# A helical minibinder meets a rhodanese-like domain

A phenylalanine sits in a surface loop of this rhodanese-like domain-containing protein from Saprospirales, offering its flat, nonpolar ring to a partner. The rest of the site mixes hydrophobic side chains with a helix rich in arginine.

Target sequence: MERGKNKPPQSCAPRRWDMLKQQLNNLSPEAFREKLQGGGLLLDVRRPEEFAQGHLPGAINIDYLSFDLWEQLRALPRDKPILVYCQTERRALRVCMLLQNGGFPEVHNLDLGLNAWLKTFGRLAGS

Starting binder, 87 residues: QDFNFSKKELKVSRRASFLLQMAKVFPEDAEDDAKVLVELLKEYVGGSKNKAFLEYNLERVKNFKEIYPSKDLDKMEKELEELIASR

The predicted pose of the binder on its target:
Amino acid sequence: MERGKNKPPQSCAPRRWDMLKQQLNNLSPEAFREKLQGGGLLLDVRRPEEFAQGHLPGAINIDYLSFDLWEQLRALPRDKPILVYCQTERRALRVCMLLQNGGFPEVHNLDLGLNAWLKTFGRLAGS
Amino acid sequence: QDFNFSKKELKVSRRASFLLQMAKVFPEDAEDDAKVLVELLKEYVGGSKNKAFLEYNLERVKNFKEIYPSKDLDKMEKELEELIASR
Repeated sequence: MERGKNKPPQSCAPRRWDMLKQQLNNLSPEAFREKLQGGGLLLDVRRPEEFAQGHLPGAINIDYLSFDLWEQLRALPRDKPILVYCQTERRALRVCMLLQNGGFPEVHNLDLGLNAWLKTFGRLAGS
Repeated sequence: QDFNFSKKELKVSRRASFLLQMAKVFPEDAEDDAKVLVELLKEYVGGSKNKAFLEYNLERVKNFKEIYPSKDLDKMEKELEELIASR
């Protein structure tokens, strides 16, 4: 068994990650947009510089790299869905996990992140 | 180990400890946790004169390398060692 040589063991990583995605309401770009139209809070967890260069309309920015990430997340409202995205998916999924463990009742991830959004819809609105 | 840390140094160190803990629990995902740890420490260690803060985070980096070796962690370790030696 080769552990930690170049990457984590392939047999473990995909299965565990897939189970986490099932437990999180992980949404395709189409489903994510539909959920957003229903009034959720849109959270962009990328760097502020990336956010400033273009982001989904109505998103607020909480930088995943922030040293006080949880303190910022715990202050979010709990009476509406939290819709989370980053450029790809892994950091946003960790934020979704933190929010769910923190008692947020409805949290959704944009599957494969802003990259998938752009492939599906072709542009960031609000530029 | 935490005494005489500023509020920011405490939060940085807590975040670094959490990233190490995440890598221990999900070693198959440790690559991104390593990148986040390096980005975090790069921002906050170069300006610190607090040797205890630097040593605490050097230990986090060394422990992280046991789970996921990387060139970026090697560079961070060297930078921390140089900062500590200059104190």

All structures here are computed, and every shift in binding reflects a model's assessment of the interface rather than a measurement.

The ring is the target's Phe67, and the binder's Lys8, Lys11, Val12, Arg15 and Leu40 gather around it. Acidic residues on the binder's second helix face target Arg90, Arg91 and Arg94. Each variant is built on the best design so far, called the template. Changed residues always belong to the binder, and the partners they touch belong to the target.

## Val36→Asp

Val36, in the second helix, rests against target Tyr64 and Leu65. Aspartate here raises predicted affinity greatly, and the variant becomes the template.

Asp36 still touches Leu65 and forms salt bridges with Arg90 and Arg91, while binder Asp29 and Asp32 give up their respective bridges to those arginines. A carboxylate at position 36 is probably well placed to serve both.

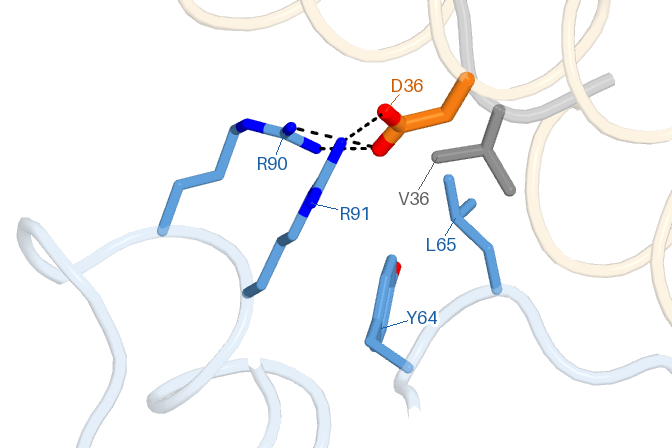
Val36→Asp beside target Tyr64, Leu65, Arg90 and Arg91, with the old side chain gray, the new one orange and target residues blue. Here and below, any dashes link polar atoms that lie close in one sampled model; some don't hold up in repeat predictions, and the text doesn't count them.

## Lys8→Ile and Asp29→Glu

Lys8, in the first helix, lies against Phe67, while Asp29 touches Arg90 and pairs with Arg94. The model flags a likely loss of affinity, and the template stays.

Ile8 keeps the ring contact. Glu29 reaches Trp17 and Arg90 but no longer bridges to Arg94. The longer acid may overshoot its partner, although either change could be responsible.

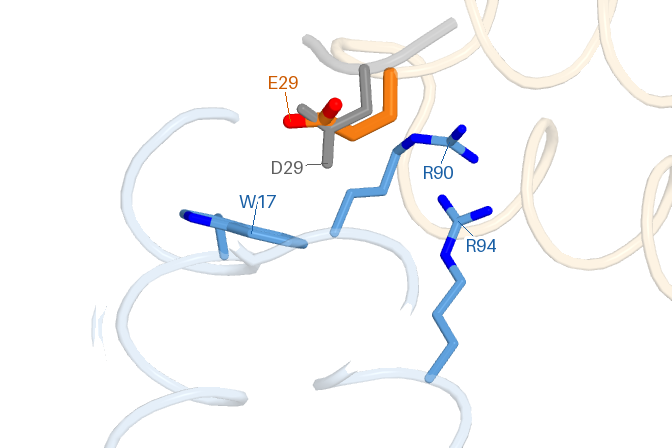
Asp29→Glu with target Trp17, Arg90 and Arg94.

## Asp33→Tyr and Asp36→Gln

Asp33 pairs with Arg90 and Arg94, and Asp36 with Arg90 and Arg91. Predicted affinity after these changes stands far below the template's.

The model cannot place this binder reliably. Removing both negative charges probably leaves the arginine cluster poorly compensated, and the bulk of tyrosine may add to the cost.

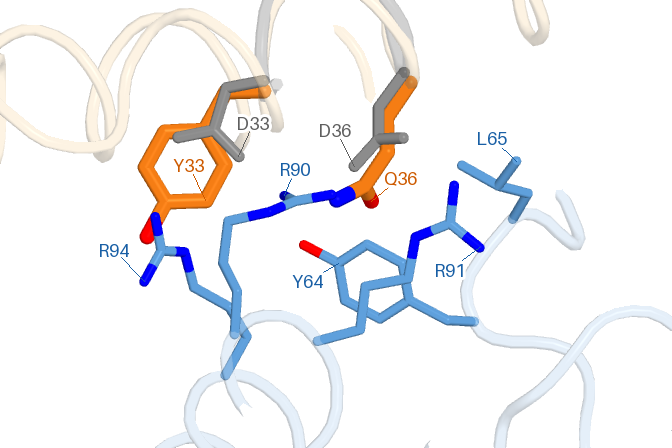
Asp33→Tyr and Asp36→Gln, overlaid on the template's pose, near target Arg90, Arg91 and Arg94.

## Met22→Tyr, Glu28→Val and Asp33→Glu

Met22 lies against Arg94 and Met97, Glu28 grazes Trp17, and Asp33 bridges Arg90 and Arg94. With all three replaced, binding is predicted to be much poorer.

Glu33 preserves the salt bridges, Val28 brushes Pro14, and Tyr22 trades Met97 for Arg16. Binder Val12 and Arg15 lose their packing against Phe67, which new polar contacts elsewhere apparently fail to offset. The larger side chains may disturb how the helices sit.

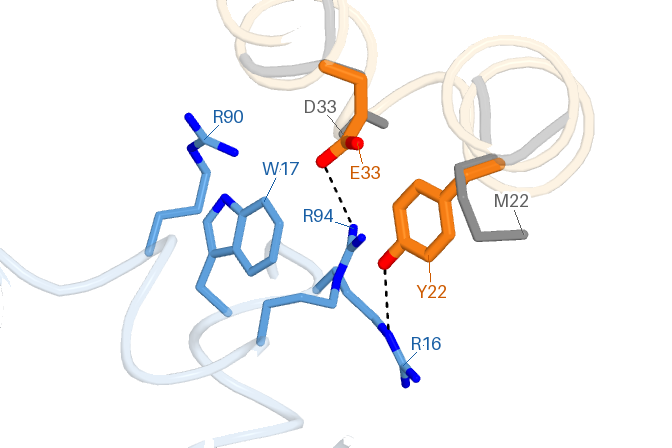
Met22→Tyr and Asp33→Glu near target Arg16, Trp17, Arg90 and Arg94, with the old binder overlaid on the new pose.

## Phe18→Tyr and Phe26→Tyr

Phe18, in the first helix, covers Arg94, Met97 and Leu98. Phe26, in the following loop, touches Trp17, Leu20 and Arg94. The expected effect of adding a hydroxyl to each is detrimental.

The binder shifts: Tyr18 hydrogen-bonds to Arg94 but leaves Met97 and Leu98, and Tyr26 moves to Arg16. Binder Val12 and Arg15 again lose their packing on Phe67. The new polar contacts may not repay the lost nonpolar ones.

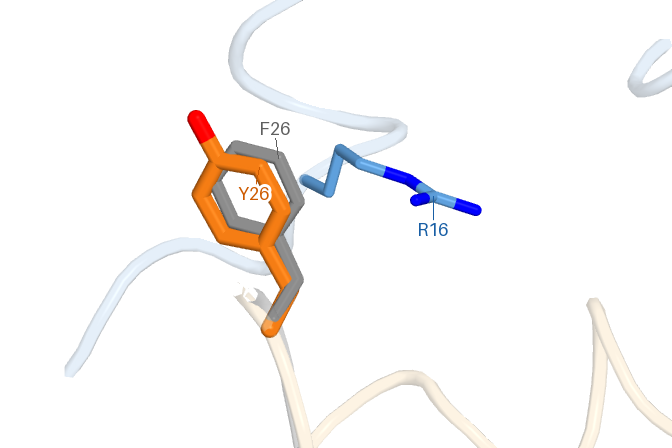
Phe26→Tyr beside target Arg16, with the old binder overlaid on the new pose.

## Asp36→Arg

Asp36 touches Leu65 and bridges Arg90 and Arg91. Reversing its charge has a strongly unfavorable effect on predicted binding.

No dependable arrangement of the complex emerges. This change stands alone, so the loss belongs to position 36, where a long cation would probably be repelled by the arginines that aspartate attracts.

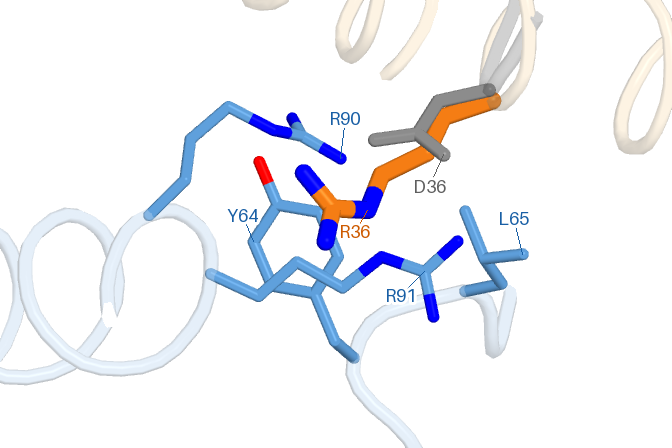
Asp36→Arg, overlaid on the template's pose, with target Tyr64, Leu65, Arg90 and Arg91.

## Val12→Ile, Pro27→Ile and Asp32→Leu

Val12 touches Phe67, Pro27 has no lasting partner, and Asp32 leans on Arg90. These changes leave predicted affinity about the same, and the template is retained.

Ile12 and Leu32 keep their predecessors' contacts, and Ile27 finds none. Asp32 has no salt bridge in this template, which may explain why its charge seems dispensable.

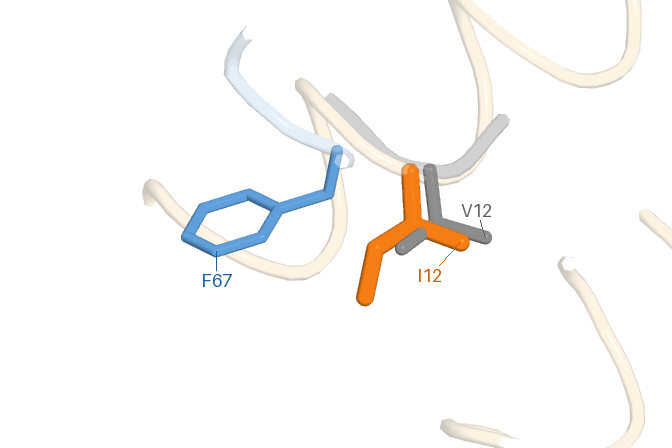
Val12→Ile against target Phe67.

## Lys11→Tyr and Glu39→Lys

Lys11 lies along Phe67, Asp68 and Glu71. Glu39, in the second helix, touches Leu65 and pairs with Arg47. The prediction signals a large loss of affinity.

The pose shifts, yet Tyr11 keeps the same neighbors. Lys39 puts a positive charge close to Arg47, making repulsion the likelier cause, though the two changes are not separated.

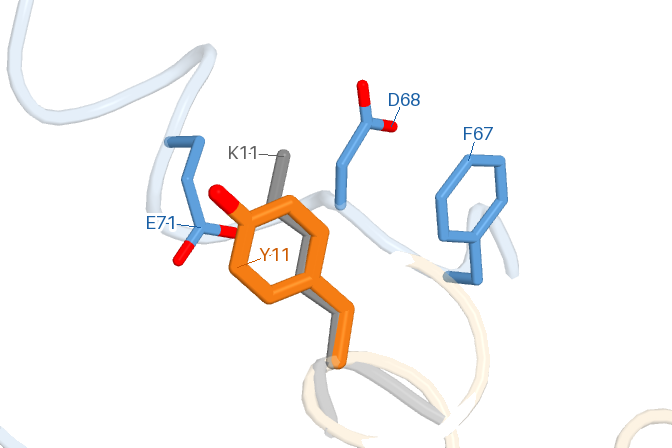
Lys11→Tyr with target Phe67, Asp68 and Glu71, the old binder overlaid on the new pose.

## Lys11→Glu, Asp29→Asn and Asp36→Lys

Lys11 neighbors the acidic Asp68 and Glu71, Asp29 pairs with Arg94, and Asp36 with Arg90 and Arg91. Computed affinity for this variant falls far below that of the template.

The model finds no convincing placement. Each change works against the local charge, and Lys36 plausibly meets the same repulsion as Arg36.

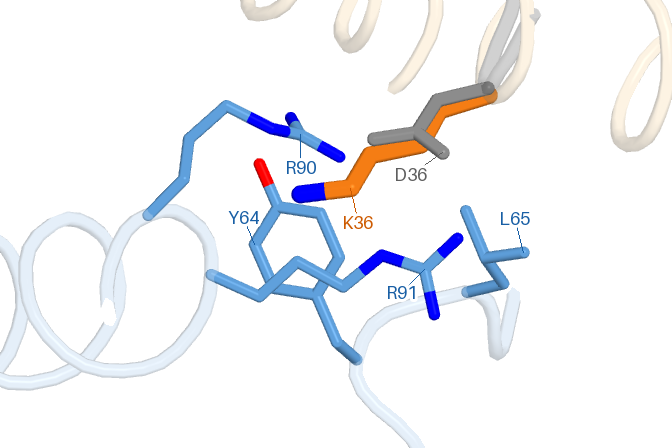
Asp36→Lys, overlaid on the template's pose, near target Leu65, Arg90 and Arg91.

## Lys11→Asp, Phe26→Gln and Pro69→Asp

Lys11 touches Phe67, Asp68 and Glu71, and Phe26 touches Trp17, Leu20 and Arg94. Pro69 is a loop residue with no steady partner. If these changes are made, binding is expected to be poorer.

Asp11 keeps only Phe67, Gln26 keeps only Trp17, and binder Asp69 makes no lasting contact. Binder Lys7 now pairs with Glu71. An acid facing the target's acids may be costly, as may the reduced packing.

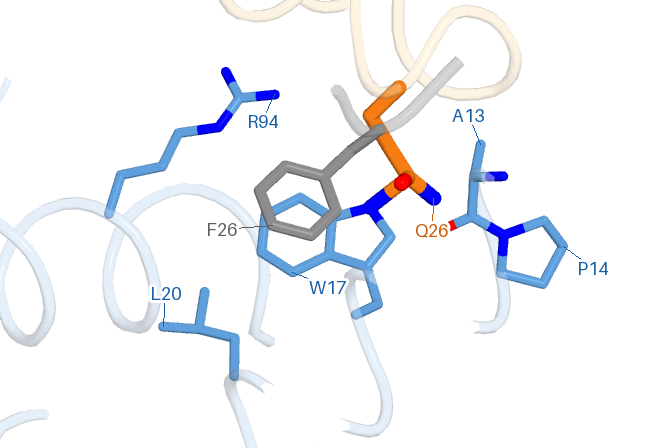
Phe26→Gln with target Trp17, Leu20 and Arg94.

## Phe3→Tyr and Gly46→Pro

Both residues lie in binder loops, and neither touches the target consistently. The predicted effect on affinity is beneficial, and this variant becomes the template, carrying Asp36 with it.

The new side chains also lack steady partners, but the pose shifts. Binder Phe18 and Met22 gain Trp17, while Phe26 exchanges Leu20 for target Asp18. Proline may stiffen its loop, but the contacts do not establish a cause.

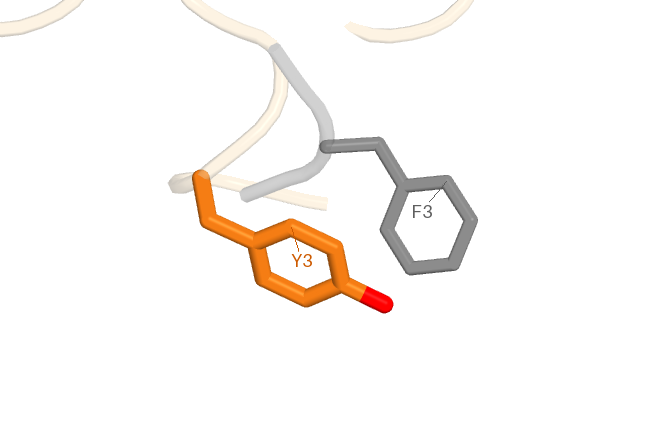
Phe3→Tyr, with the old binder overlaid on the new pose and no target residue near enough to draw.

## Gln21→Tyr

Gln21, in the first helix, only brushes Ala13 and Trp17. The effect of tyrosine on modelled binding is unfavorable.

Tyr21 settles against both residues, and binder Glu43 gains a bridge to Arg47, but binder Phe18 loses Arg94. The added bulk may improve packing at the edge at the expense of the center.

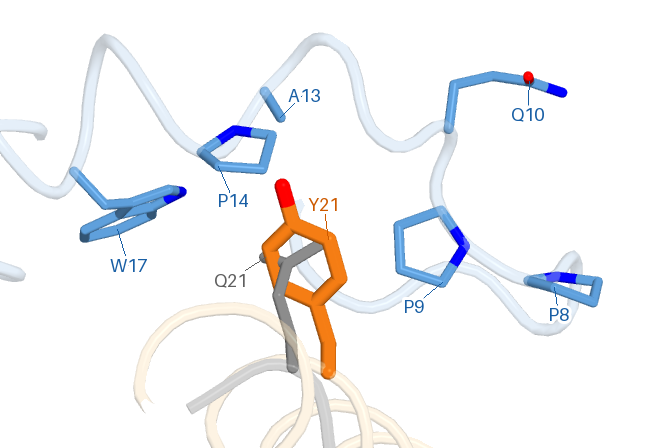
Gln21→Tyr near target Ala13, Pro14 and Trp17.

## Arg14→Ser, Arg15→Gln and Phe18→Val

In the first helix, Arg14 grazes Glu71, and Phe18 touches Trp17, Arg94 and Leu98. Arg15 hydrogen-bonds to the backbone of Tyr64 and Ser66 while lying against Phe67 and Leu69. Shortening all three lowers predicted affinity sharply.

The binder's position becomes uncertain. Glutamine probably cannot match arginine's reach to the backbone, and valine offers less surface than phenylalanine, but their shares of the loss are unknown.

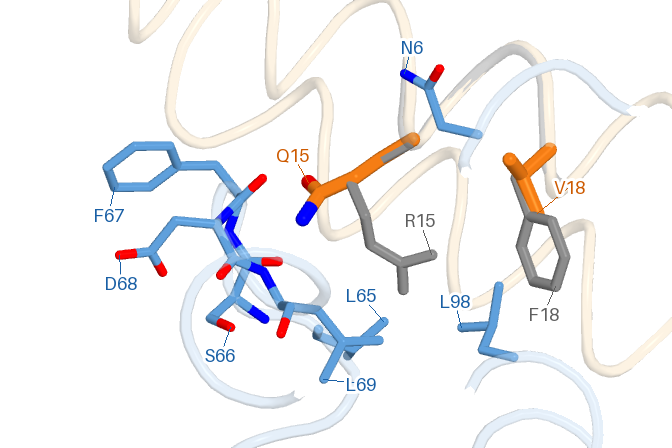
Arg15→Gln and Phe18→Val, overlaid on the template's pose, with target Ser66, Phe67, Leu69 and Leu98.

## Leu10→Glu, Leu40→Phe and Tyr44→Asn

Leu10 has no steady partner. In the second helix, Leu40 skims Leu65 and Phe67, and Tyr44 lies against Phe67. The model points to a gain in affinity, and all three changes enter the template.

In a shifted pose, Phe40 packs against Leu65 and Phe67, Asn44 only brushes them, and Glu10 remains free. Binder Glu43 pairs with Arg47, while binder Arg15 loses its bond to Ser66. A ring at position 40 may fit the target loop better than one at 44, though no change is tested alone.

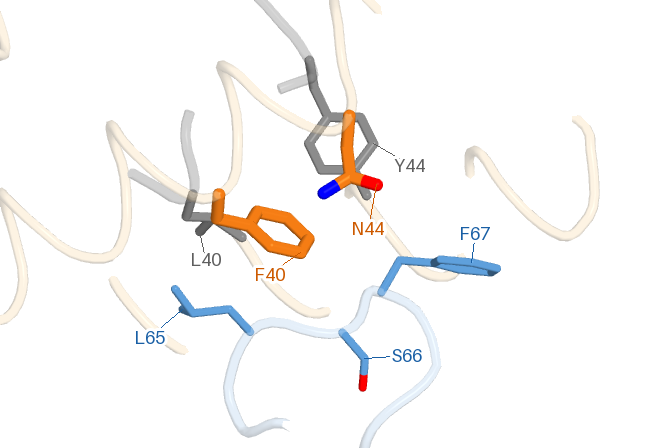
Leu40→Phe and Tyr44→Asn beside target Leu65, Ser66 and Phe67.

## Glu28→Val and Phe40→Tyr

Glu28 makes glancing contact with Trp17, and Phe40 sits against Leu65 and Phe67. Predicted affinity after this pair lies far below the template's.

The model gives no trustworthy pose. A hydroxyl may be hard to accommodate in the nonpolar contact, but Val28 also appears in an earlier variant with a large predicted loss, so it remains a suspect.

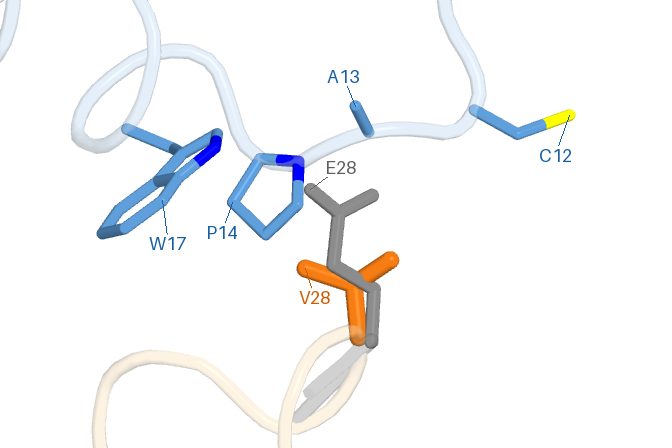
Glu28→Val, overlaid on the template's pose, near target Ala13, Pro14 and Trp17.

## Leu19→Trp, Phe40→Glu and Glu43→Ala

Leu19 touches Tyr64, Phe40 covers Leu65 and Phe67, and Glu43 pairs with Arg47. With these changes, binding is expected to be much weaker.

The complex has no well-defined arrangement. Crowding by tryptophan, a charge against nonpolar surface and the removal of a salt bridge could each contribute.

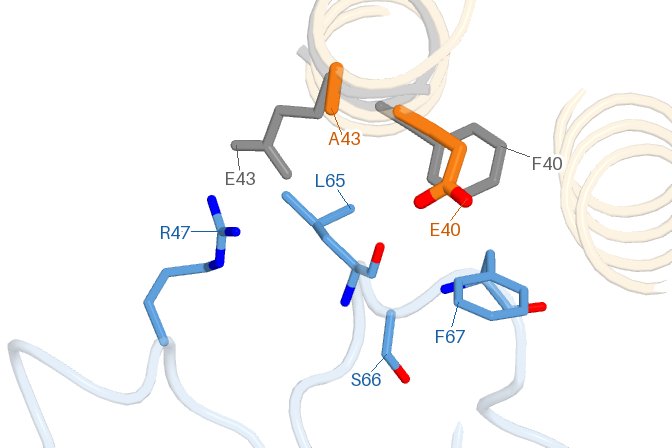
Phe40→Glu and Glu43→Ala, overlaid on the template's pose, with target Arg47, Leu65 and Phe67.

## Asp32→Asn and Phe40→Gln

Asp32 leans on Arg90, and Phe40 on Leu65 and Phe67. The computed effect on affinity is severely detrimental.

Again the binder cannot be placed with confidence. Because an earlier variant tolerates an uncharged residue at position 32, the polar replacement of Phe40 is the more probable cause.

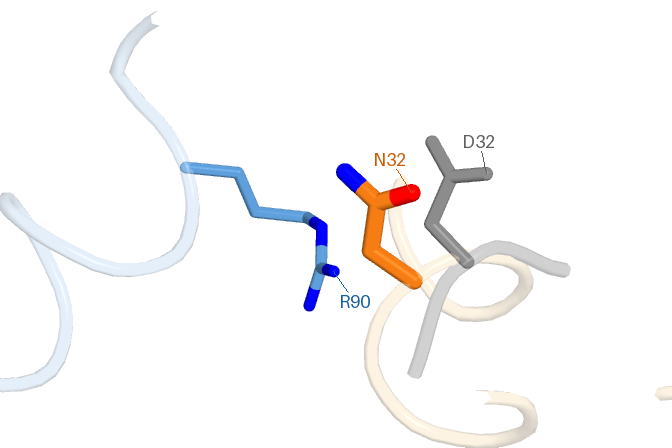
Asp32→Asn, overlaid on the template's pose, beside target Arg90.

## Phe18→Tyr and Phe26→Asn

Phe18 now rests on Arg94 and Leu98, and Phe26 on Trp17 and Met97. The effect of these changes on predicted binding is roughly neutral, and the template stays.

Tyr18 lightly touches Tyr64, Arg94 and Leu98, and Asn26 grazes Trp17. The contacts do not explain why looser packing costs so little. The earlier loss with Tyr18 may depend on its companion, Tyr26, or on the older template.

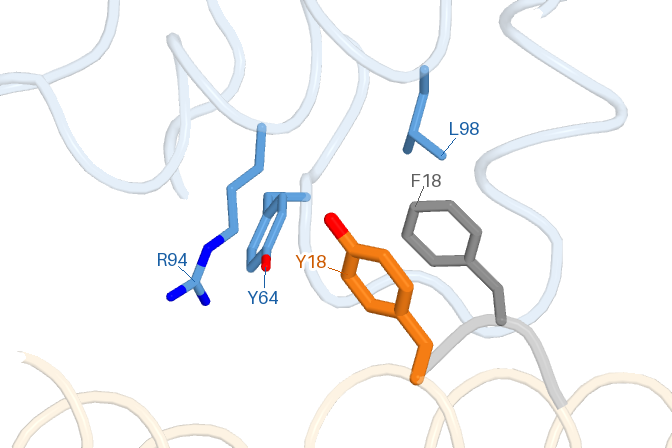
Phe18→Tyr with target Tyr64, Arg94 and Leu98.

## Phe26→Thr

Phe26 lies against Trp17 and Met97. Threonine keeps predicted affinity essentially unchanged, so the template is retained.

Thr26 still touches Trp17 and hydrogen-bonds to Arg94, while binder Phe18 picks up Met97. These contacts may compensate for the missing ring.

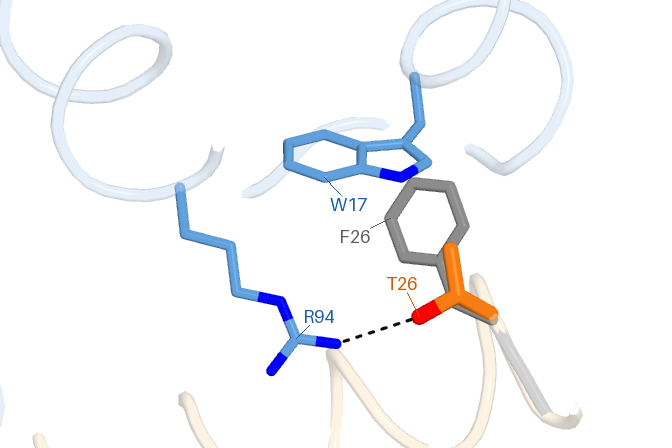
Phe26→Thr with target Trp17 and Arg94, the old binder overlaid on the new pose.

## The resulting design

The best design combines Val36→Asp, Phe3→Tyr, Gly46→Pro, Leu10→Glu, Leu40→Phe and Tyr44→Asn. It is predicted to bind far better than the starting binder, with a confidently modelled interface.

Final sequence: QDYNFSKKEEKVSRRASFLLQMAKVFPEDAEDDAKDLVEFLKENVPGSKNKAFLEYNLERVKNFKEIYPSKDLDKMEKELEELIASR

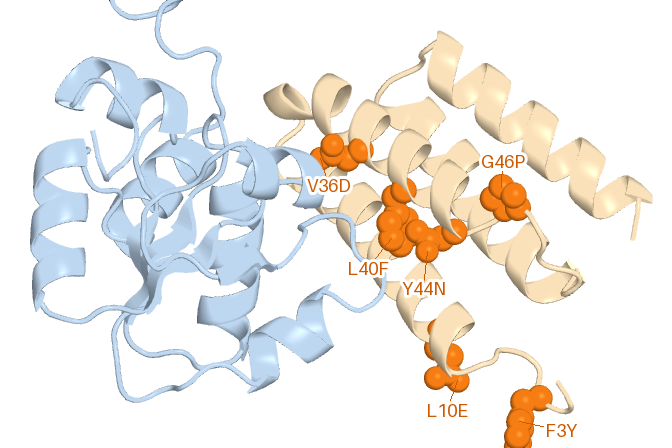
The final complex, with the target pale blue, the binder pale orange and side chains that differ from the start as orange spheres.

## What the target asks of a binder

The predictions favor acids facing the target's arginines. The clearest case is binder Asp36, between Arg90 and Arg91. Binder Asp29 and Asp33 attend to Arg94, with Asp33 also reaching Arg90, and Glu39 and Glu43 pair with Arg47.

Around target Phe67, the predictions favor close nonpolar packing from binder Phe40, Val12 and the stems of Lys8 and Lys11. Binder Arg15 supplies a long hydrogen-bond donor to the loop's backbone, and Arg14 pairs with target Glu71. Binder Phe18, Leu19 and Met22 cover target Leu98, Tyr64 and Met97 respectively. Positions 26 and 32 appear more permissive.

The predictions disfavor a positive charge at binder position 36 and tyrosine at 21, each tested alone. Less directly, from combined changes, they argue against lysine at 39, an acid at 11, polar groups at 40, and shortening Arg14, Arg15 and Phe18 together.